User: How can a binder hold a site where greasy side chains lie exposed on beta strands, right beside charged and hydrogen-bonding groups? The target is a bacterial DUF1653 domain-containing protein, and the design is a 90-residue minibinder.

Target sequence: MTVRPGRYRHYKGKDYQVIGTARHSETEEELVVYRTLYGDHDLWVRPLEMFTGHVTVDGEAYPRFTFINEDV

Starting binder: ELKPSDYTVSAKAVEAKKDELTLKFTFRRKKDGSEREAIRPIPAKGKAMRKVIDELKEKLKDGGVFEGEAAKPKNDDDPAFRLRPRKANQ

Advisor: It has to cover the nonpolar surface while giving partners to the polar groups it shields from water. At the start, binder Phe81 and Leu83 pair backbone to backbone with target Val45 and Leu43, and the binder loop just before them meets target His10, Arg46 and Arg64. Every structure and binding effect described here is computed, not measured. Each variant is compared with the parent, the best design so far.

User: What does Lys74Ala do in that loop?

Advisor: The modelled interaction gets stronger, and this variant becomes the parent. The lysine only grazes target Tyr38, and the alanine has no lasting contact. The gains lie elsewhere: binder Asp78 engages target Arg46 and Arg64, and binder Leu83 reaches target Val45. Removing a long, positive side chain may help the loop settle against a basic surface.

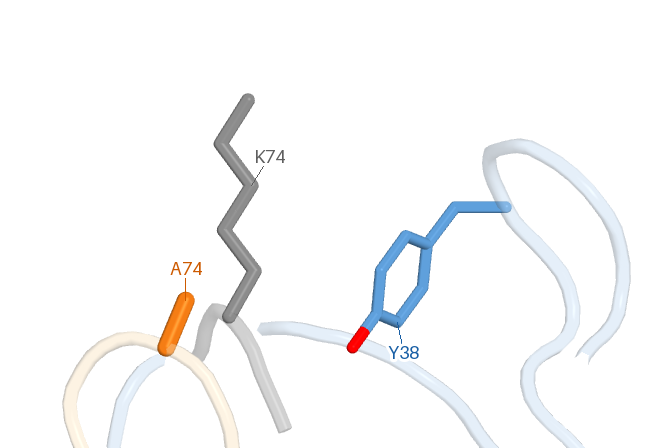
Lys74Ala beside target Tyr38, with the old side chain gray, the new one orange and target residues blue. The close-ups each come from a single predicted structure, whose polar contacts are dashed; the text follows the consensus of the predictions, so the two can differ.

User: How about Phe27Ala/Ala48Leu?

Advisor: This pair weakens the modelled interaction, so the parent stays. On binder strand 2, Phe27 covers target Leu31, which alanine cannot reach, and binder Phe25 also loses target Val45. In helix 1, Leu48 trades target Asp71 for Gln17, Leu37 and Val72. The lost aromatic cover plausibly outweighs that new packing, though neither replacement is tested alone.

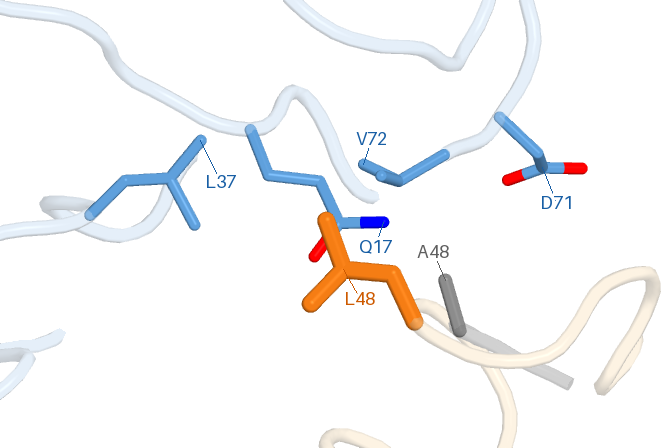
Ala48Leu with target Gln17, Leu37, Asp71 and Val72.

User: And Lys72Leu/Leu83Phe?

Advisor: The modelled interaction gets far weaker, and both are dropped. In the parent, loop residue Lys72 skims target Trp44, while Leu83 on strand 5 rests against target Leu43 and Val45. The variant cannot be placed reliably on the target, so there are no new contacts to explain the loss.

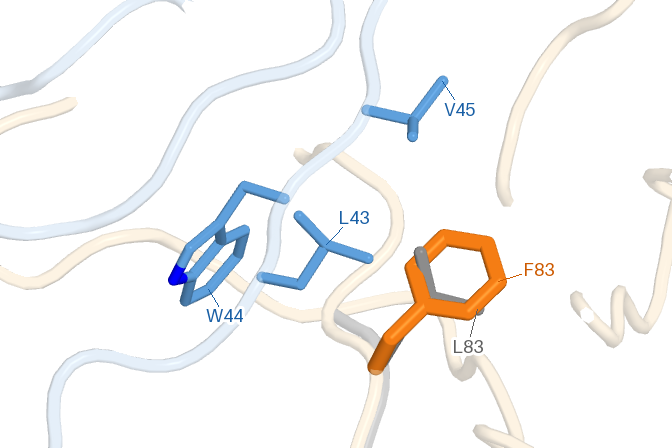
Leu83Phe with target Leu43, Trp44 and Val45.

User: What happens with Met49Leu/Arg82Ser?

Advisor: The result is a weaker modelled interaction, leaving the parent in place. Leu49 in helix 1 touches target Ile19 just as methionine does. On strand 5, Ser82 keeps target Trp44 but gives up arginine's packing and salt bridge with target Asp42, which seems the likelier cost.

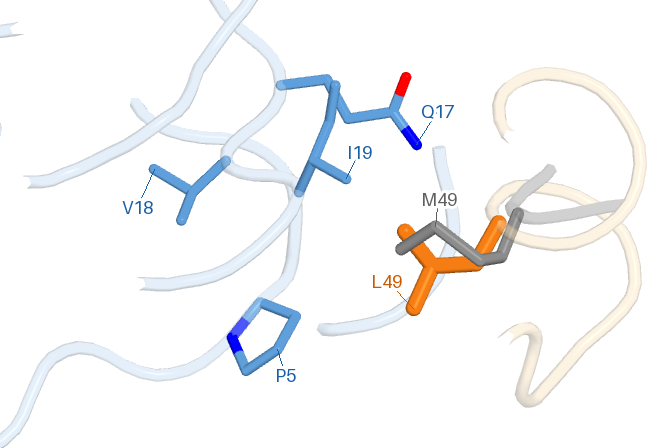
Met49Leu with target Pro5, Gln17, Val18 and Ile19.

User: What comes of Leu83Phe/Arg84Asn?

Advisor: The modelled interaction weakens, and the pair is set aside. Phe83 preserves leucine's backbone pairing and packing partners, but neutral Asn84 cannot replace arginine's salt bridge to target Asp42. Binder Asp76 also loses its bridge to target Arg64. Either the added bulk or the missing charge could be responsible.

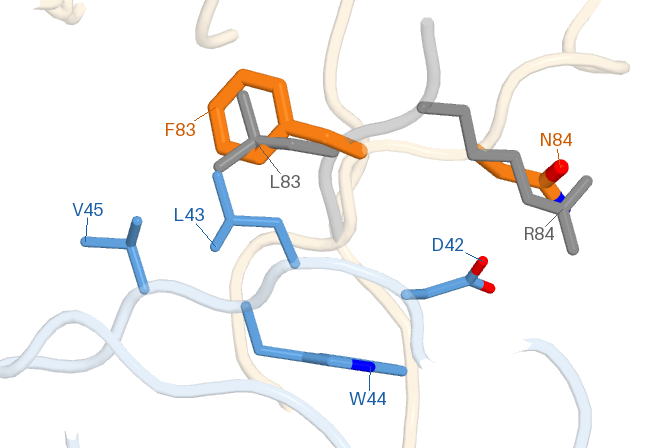
Leu83Phe/Arg84Asn with target Asp42, Leu43, Trp44 and Val45.

User: How does Glu55Arg/Asp76Glu fare?

Advisor: The modelled interaction is about the same, so the parent stands. In helix 1, Arg55 turns a salt bridge with target Arg35 into a meeting of like charges. In the loop, Glu76 keeps the bridge to target Arg46, loses that to Arg64, and hydrogen-bonds to target Tyr16 instead of His10. Gains elsewhere, including a bond from binder Asp77 to target Tyr11, may offset the losses.

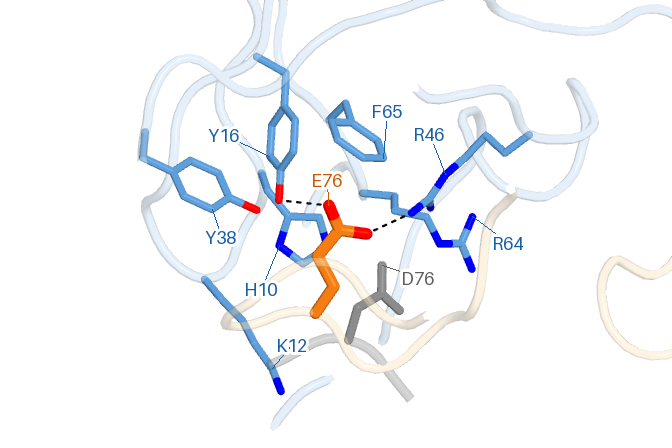
Asp76Glu with target residues including His10, Tyr16, Arg46 and Arg64.

User: What about Lys47Arg/Pro73Asp?

Advisor: There is little change in the modelled interaction, and neither is kept. Arg47 in helix 1 gains a backbone bond to target Val72, where lysine has no stable partner. Asp73 retains proline's contact with target Trp44 and adds hydrogen bonds to target Tyr16 and Tyr38, while binder Leu83 loses target Val45. The new bonds may only repay the cost of taking a carboxylate out of water.

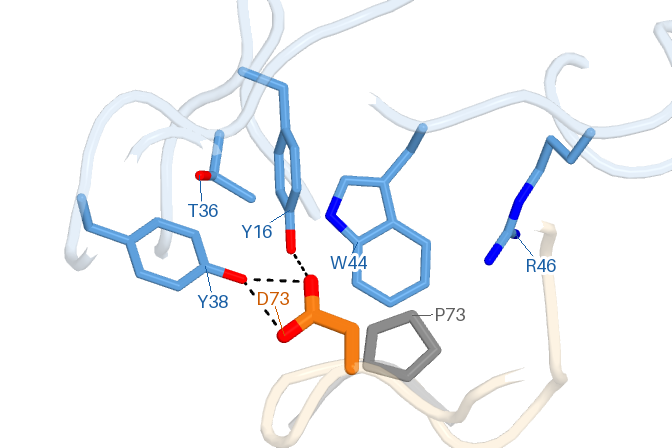
Pro73Asp with target Tyr16, Thr36, Tyr38, Trp44 and Arg46.

User: And Arg84Lys?

Advisor: The modelled interaction holds roughly level, and the parent keeps its arginine. Lysine forms the same salt bridge with target Asp42, suggesting that positive charge matters more here than the shape of the group carrying it.

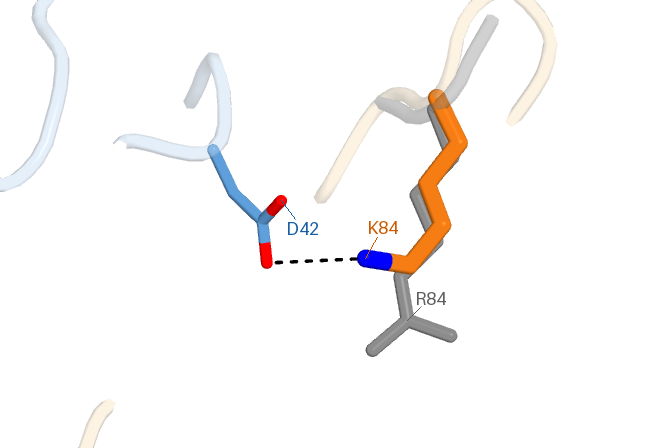
Arg84Lys with target Asp42.

User: What does Ala13Pro/Asp77Lys do?

Advisor: It strengthens the modelled interaction, and both replacements carry forward. Position 13 on strand 1 makes no sustained target contact either way. Nor does Asp77 in the parent, whereas Lys77 hydrogen-bonds through its backbone to target Tyr11 and reaches the backbone of target Thr56. A better anchored loop is a reasonable explanation, although proline could contribute through the binder's fold.

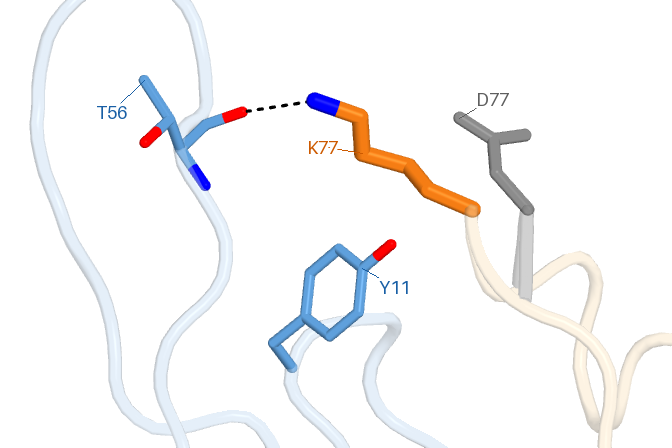
Asp77Lys with target Tyr11 and Thr56.

User: How about Leu2Tyr/Ala80Ser?

Advisor: The modelled interaction becomes much weaker, so the parent is retained. Near the binder's amino terminus, Tyr2 loses a backbone bond to target Glu29 but adds contacts with target His24 and Leu31. On strand 5, Ser80 sits against target Trp44 and Arg46 as alanine does, adding hydrogen bonds to target Tyr34 and the Val45 backbone. These contacts do not explain so large a loss, though a hydroxyl may be costly to bury there.

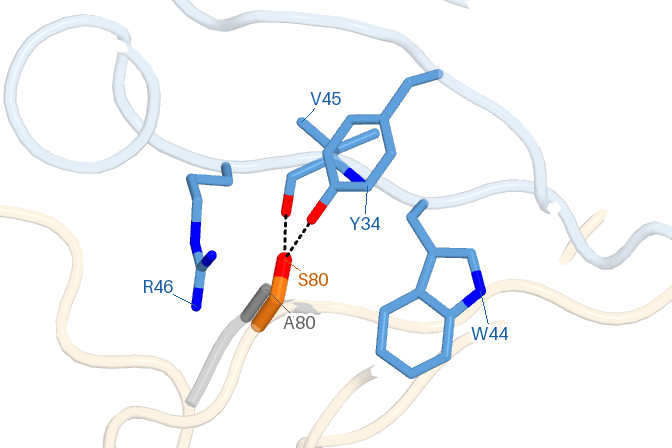
Ala80Ser with target Tyr34, Trp44, Val45 and Arg46.

User: What follows from Leu56Lys/Lys77Glu?

Advisor: A far weaker modelled interaction follows, and neither is adopted. Glu77 exchanges the bonds to target Tyr11 and Thr56 for a salt bridge with target Lys12, and binder Ala74 and Asp76 lose packing. In helix 1, Lys56 loses leucine's faint touch on target Leu43. The loop may be pulled out of position, or the new charge may disturb the helix's packing.

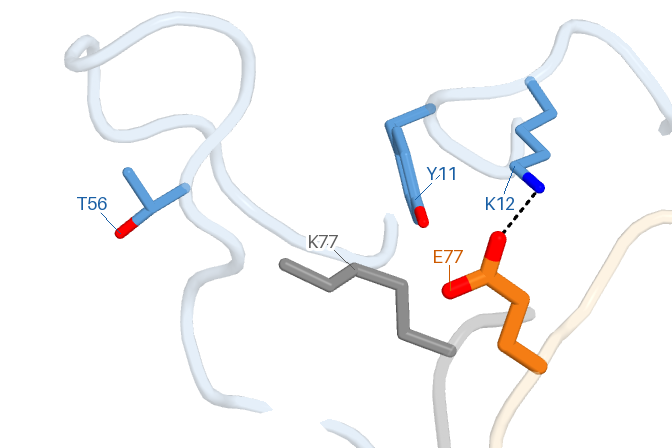
Lys77Glu with target Tyr11, Lys12 and Thr56.

User: And Glu1Ser/Pro73Asp?

Advisor: The modelled interaction grows stronger, making this the new parent. Position 1 only brushes target Glu29 before and after. Asp73 keeps proline's contacts with target Tyr16 and Trp44, and adds a hydrogen bond to target Tyr34 and a salt bridge to target Arg46. The earlier Asp73 variant lacks that charge partner, which may explain the different outcome, but its parent and accompanying replacement differ too.

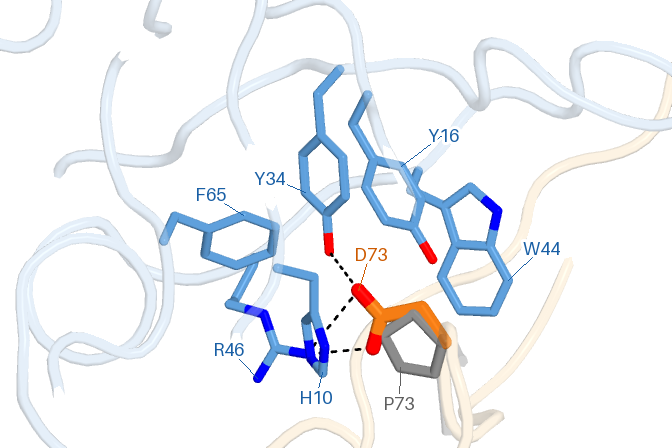
Pro73Asp with target residues including Tyr16, Tyr34, Trp44 and Arg46.

User: What happens with Lys72Ser?

Advisor: The modelled interaction gets weaker, so Lys72 stays. Both side chains make only glancing contact with target Trp44, but neighbouring binder Asp73 switches from target Tyr34 and Arg46 to hydrogen bonds with target Tyr16 and Tyr38. This suggests that position 72 helps aim the aspartate, and that its salt bridge matters.

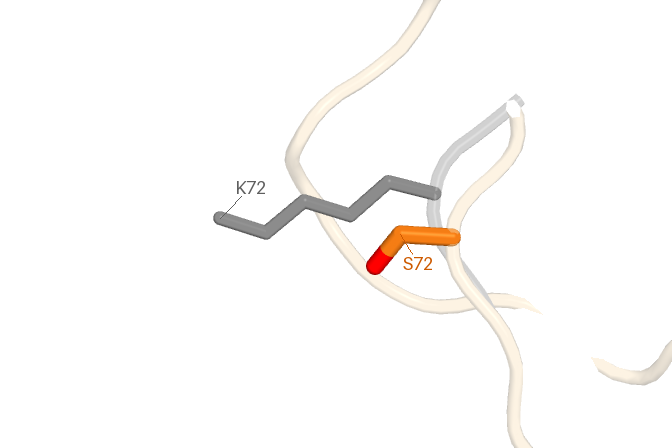
Lys72Ser, with no target residue near enough to be drawn.

User: How does Arg40Ala/Glu69Ser fare?

Advisor: This variant has a stronger modelled interaction and takes over as parent. On strand 3, Arg40 lies across target Gly20, Thr21 and Ala22 and bonds to the Thr21 backbone. Alanine keeps only target Ala22, but binder Ala38 now meets that residue too, and binder Arg36 meets target His24. A smaller side chain may let the strand lie closer. Position 69 on strand 4 has no persistent target contact in either form, though an indirect contribution is possible.

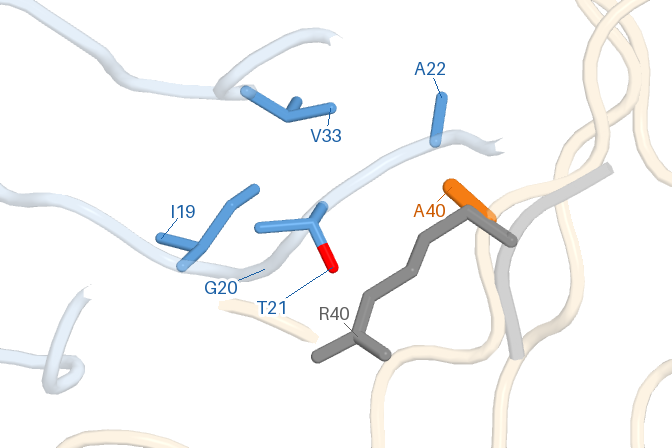
Arg40Ala with target Ile19, Gly20, Thr21, Ala22 and Val33.

User: What about Ser1Ile/Phe66Leu?

Advisor: The modelled interaction weakens sharply, and the parent is unchanged. Ile1 moves from the edge of target Glu29 onto Glu49. On strand 4, Phe66 covers target Leu43, which leucine hardly reaches, and the binder loop loses contacts with target Tyr11 and Lys14. The ring may support both the interface and the fold, but its effect is not isolated.

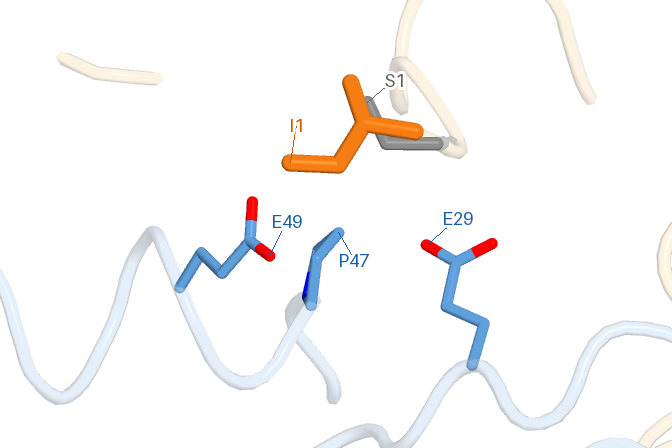
Ser1Ile with target Glu29, Pro47 and Glu49.

User: And Leu56Val/Leu83Tyr?

Advisor: The modelled interaction comes out weaker, so both are discarded. Val56 swaps a marginal contact with target Ile19 for packing against target Leu43. Tyr83 keeps the backbone pairing but loses target Val45, and binder Val52 loses target Ile19. New hydrogen bonds elsewhere apparently do not compensate. Together with the phenylalanine variants, this hints that position 83 prefers leucine to a ring, although each carries another replacement.

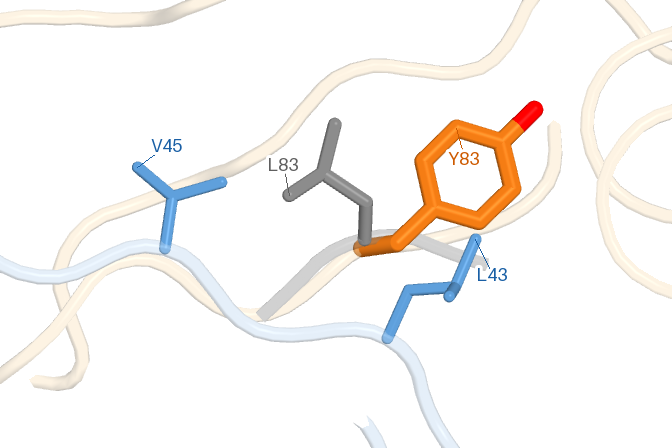
Leu83Tyr with target Leu43 and Val45.

User: What does Arg36Leu/Phe81Trp do?

Advisor: It leaves the modelled interaction essentially unchanged, and the parent remains. Leu36 on strand 3 still touches target His24 but forfeits the salt bridge to target Glu29. Trp81 keeps the backbone pairing and packing with target Val45 and extends to target Pro47. The gain and loss may cancel, or both may be small.

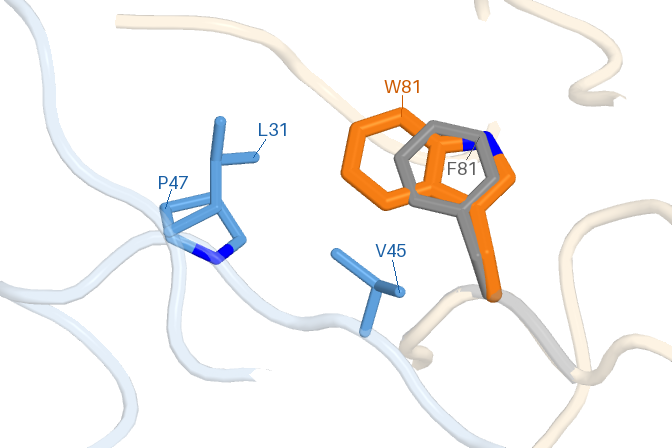
Phe81Trp with target Leu31, Val45 and Pro47.

User: Which design is best overall?

Advisor: It is the one carrying Glu1Ser/Ala13Pro/Arg40Ala/Glu69Ser/Pro73Asp/Lys74Ala/Asp77Lys, whose modelled interaction is far stronger than that of the starting binder.

Final binder: SLKPSDYTVSAKPVEAKKDELTLKFTFRRKKDGSEREAIAPIPAKGKAMRKVIDELKEKLKDGGVFEGSAAKDANDKDPAFRLRPRKANQ

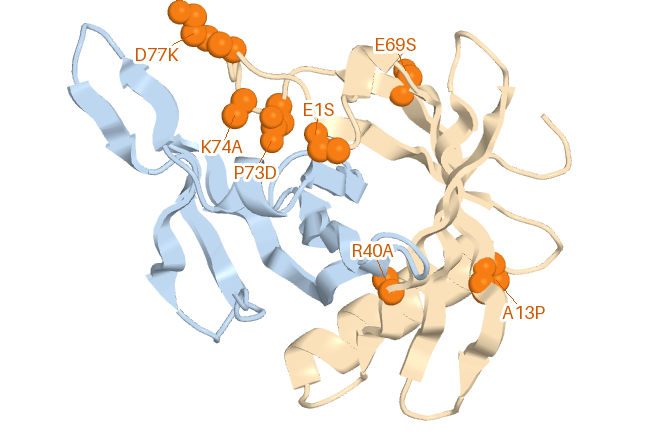
The whole final complex, with the target pale blue, the binder pale orange and side chains that differ from the start as orange spheres.

User: What does this target want from a binder?

Advisor: The predictions favor a paired strand surrounded by nonpolar cover. Binder Phe81 and Leu83 bond to the backbone of target Val45 and Leu43, while binder Phe25, Phe27 and Phe66 cover target Val33, Leu31 and Leu43. Binder Ile42, Met49 and Val52 gather around target Ile19. Positive side chains at binder positions 82 and 84 suit target Asp42, with lysine serving as well as arginine at 84.

In the binder loop, they favor aspartates at 73, 76 and 78 facing the patch formed by target Arg46 and Arg64, along with alanine at 74 and lysine at 72. Lysine at 77 and alanine at strand positions 40 and 80 also appear suitable, though that evidence comes from paired replacements.

With the same caution, the predictions argue against shrinking binder Phe27 or Phe66, putting a ring at 83, removing the charge at 82 or 84, or placing serine at 80 or glutamate at 77. Extra hydrogen bonds alone do not ensure a stronger modelled interaction; polar groups seem to serve best when they find partners while leaving the surrounding packing intact.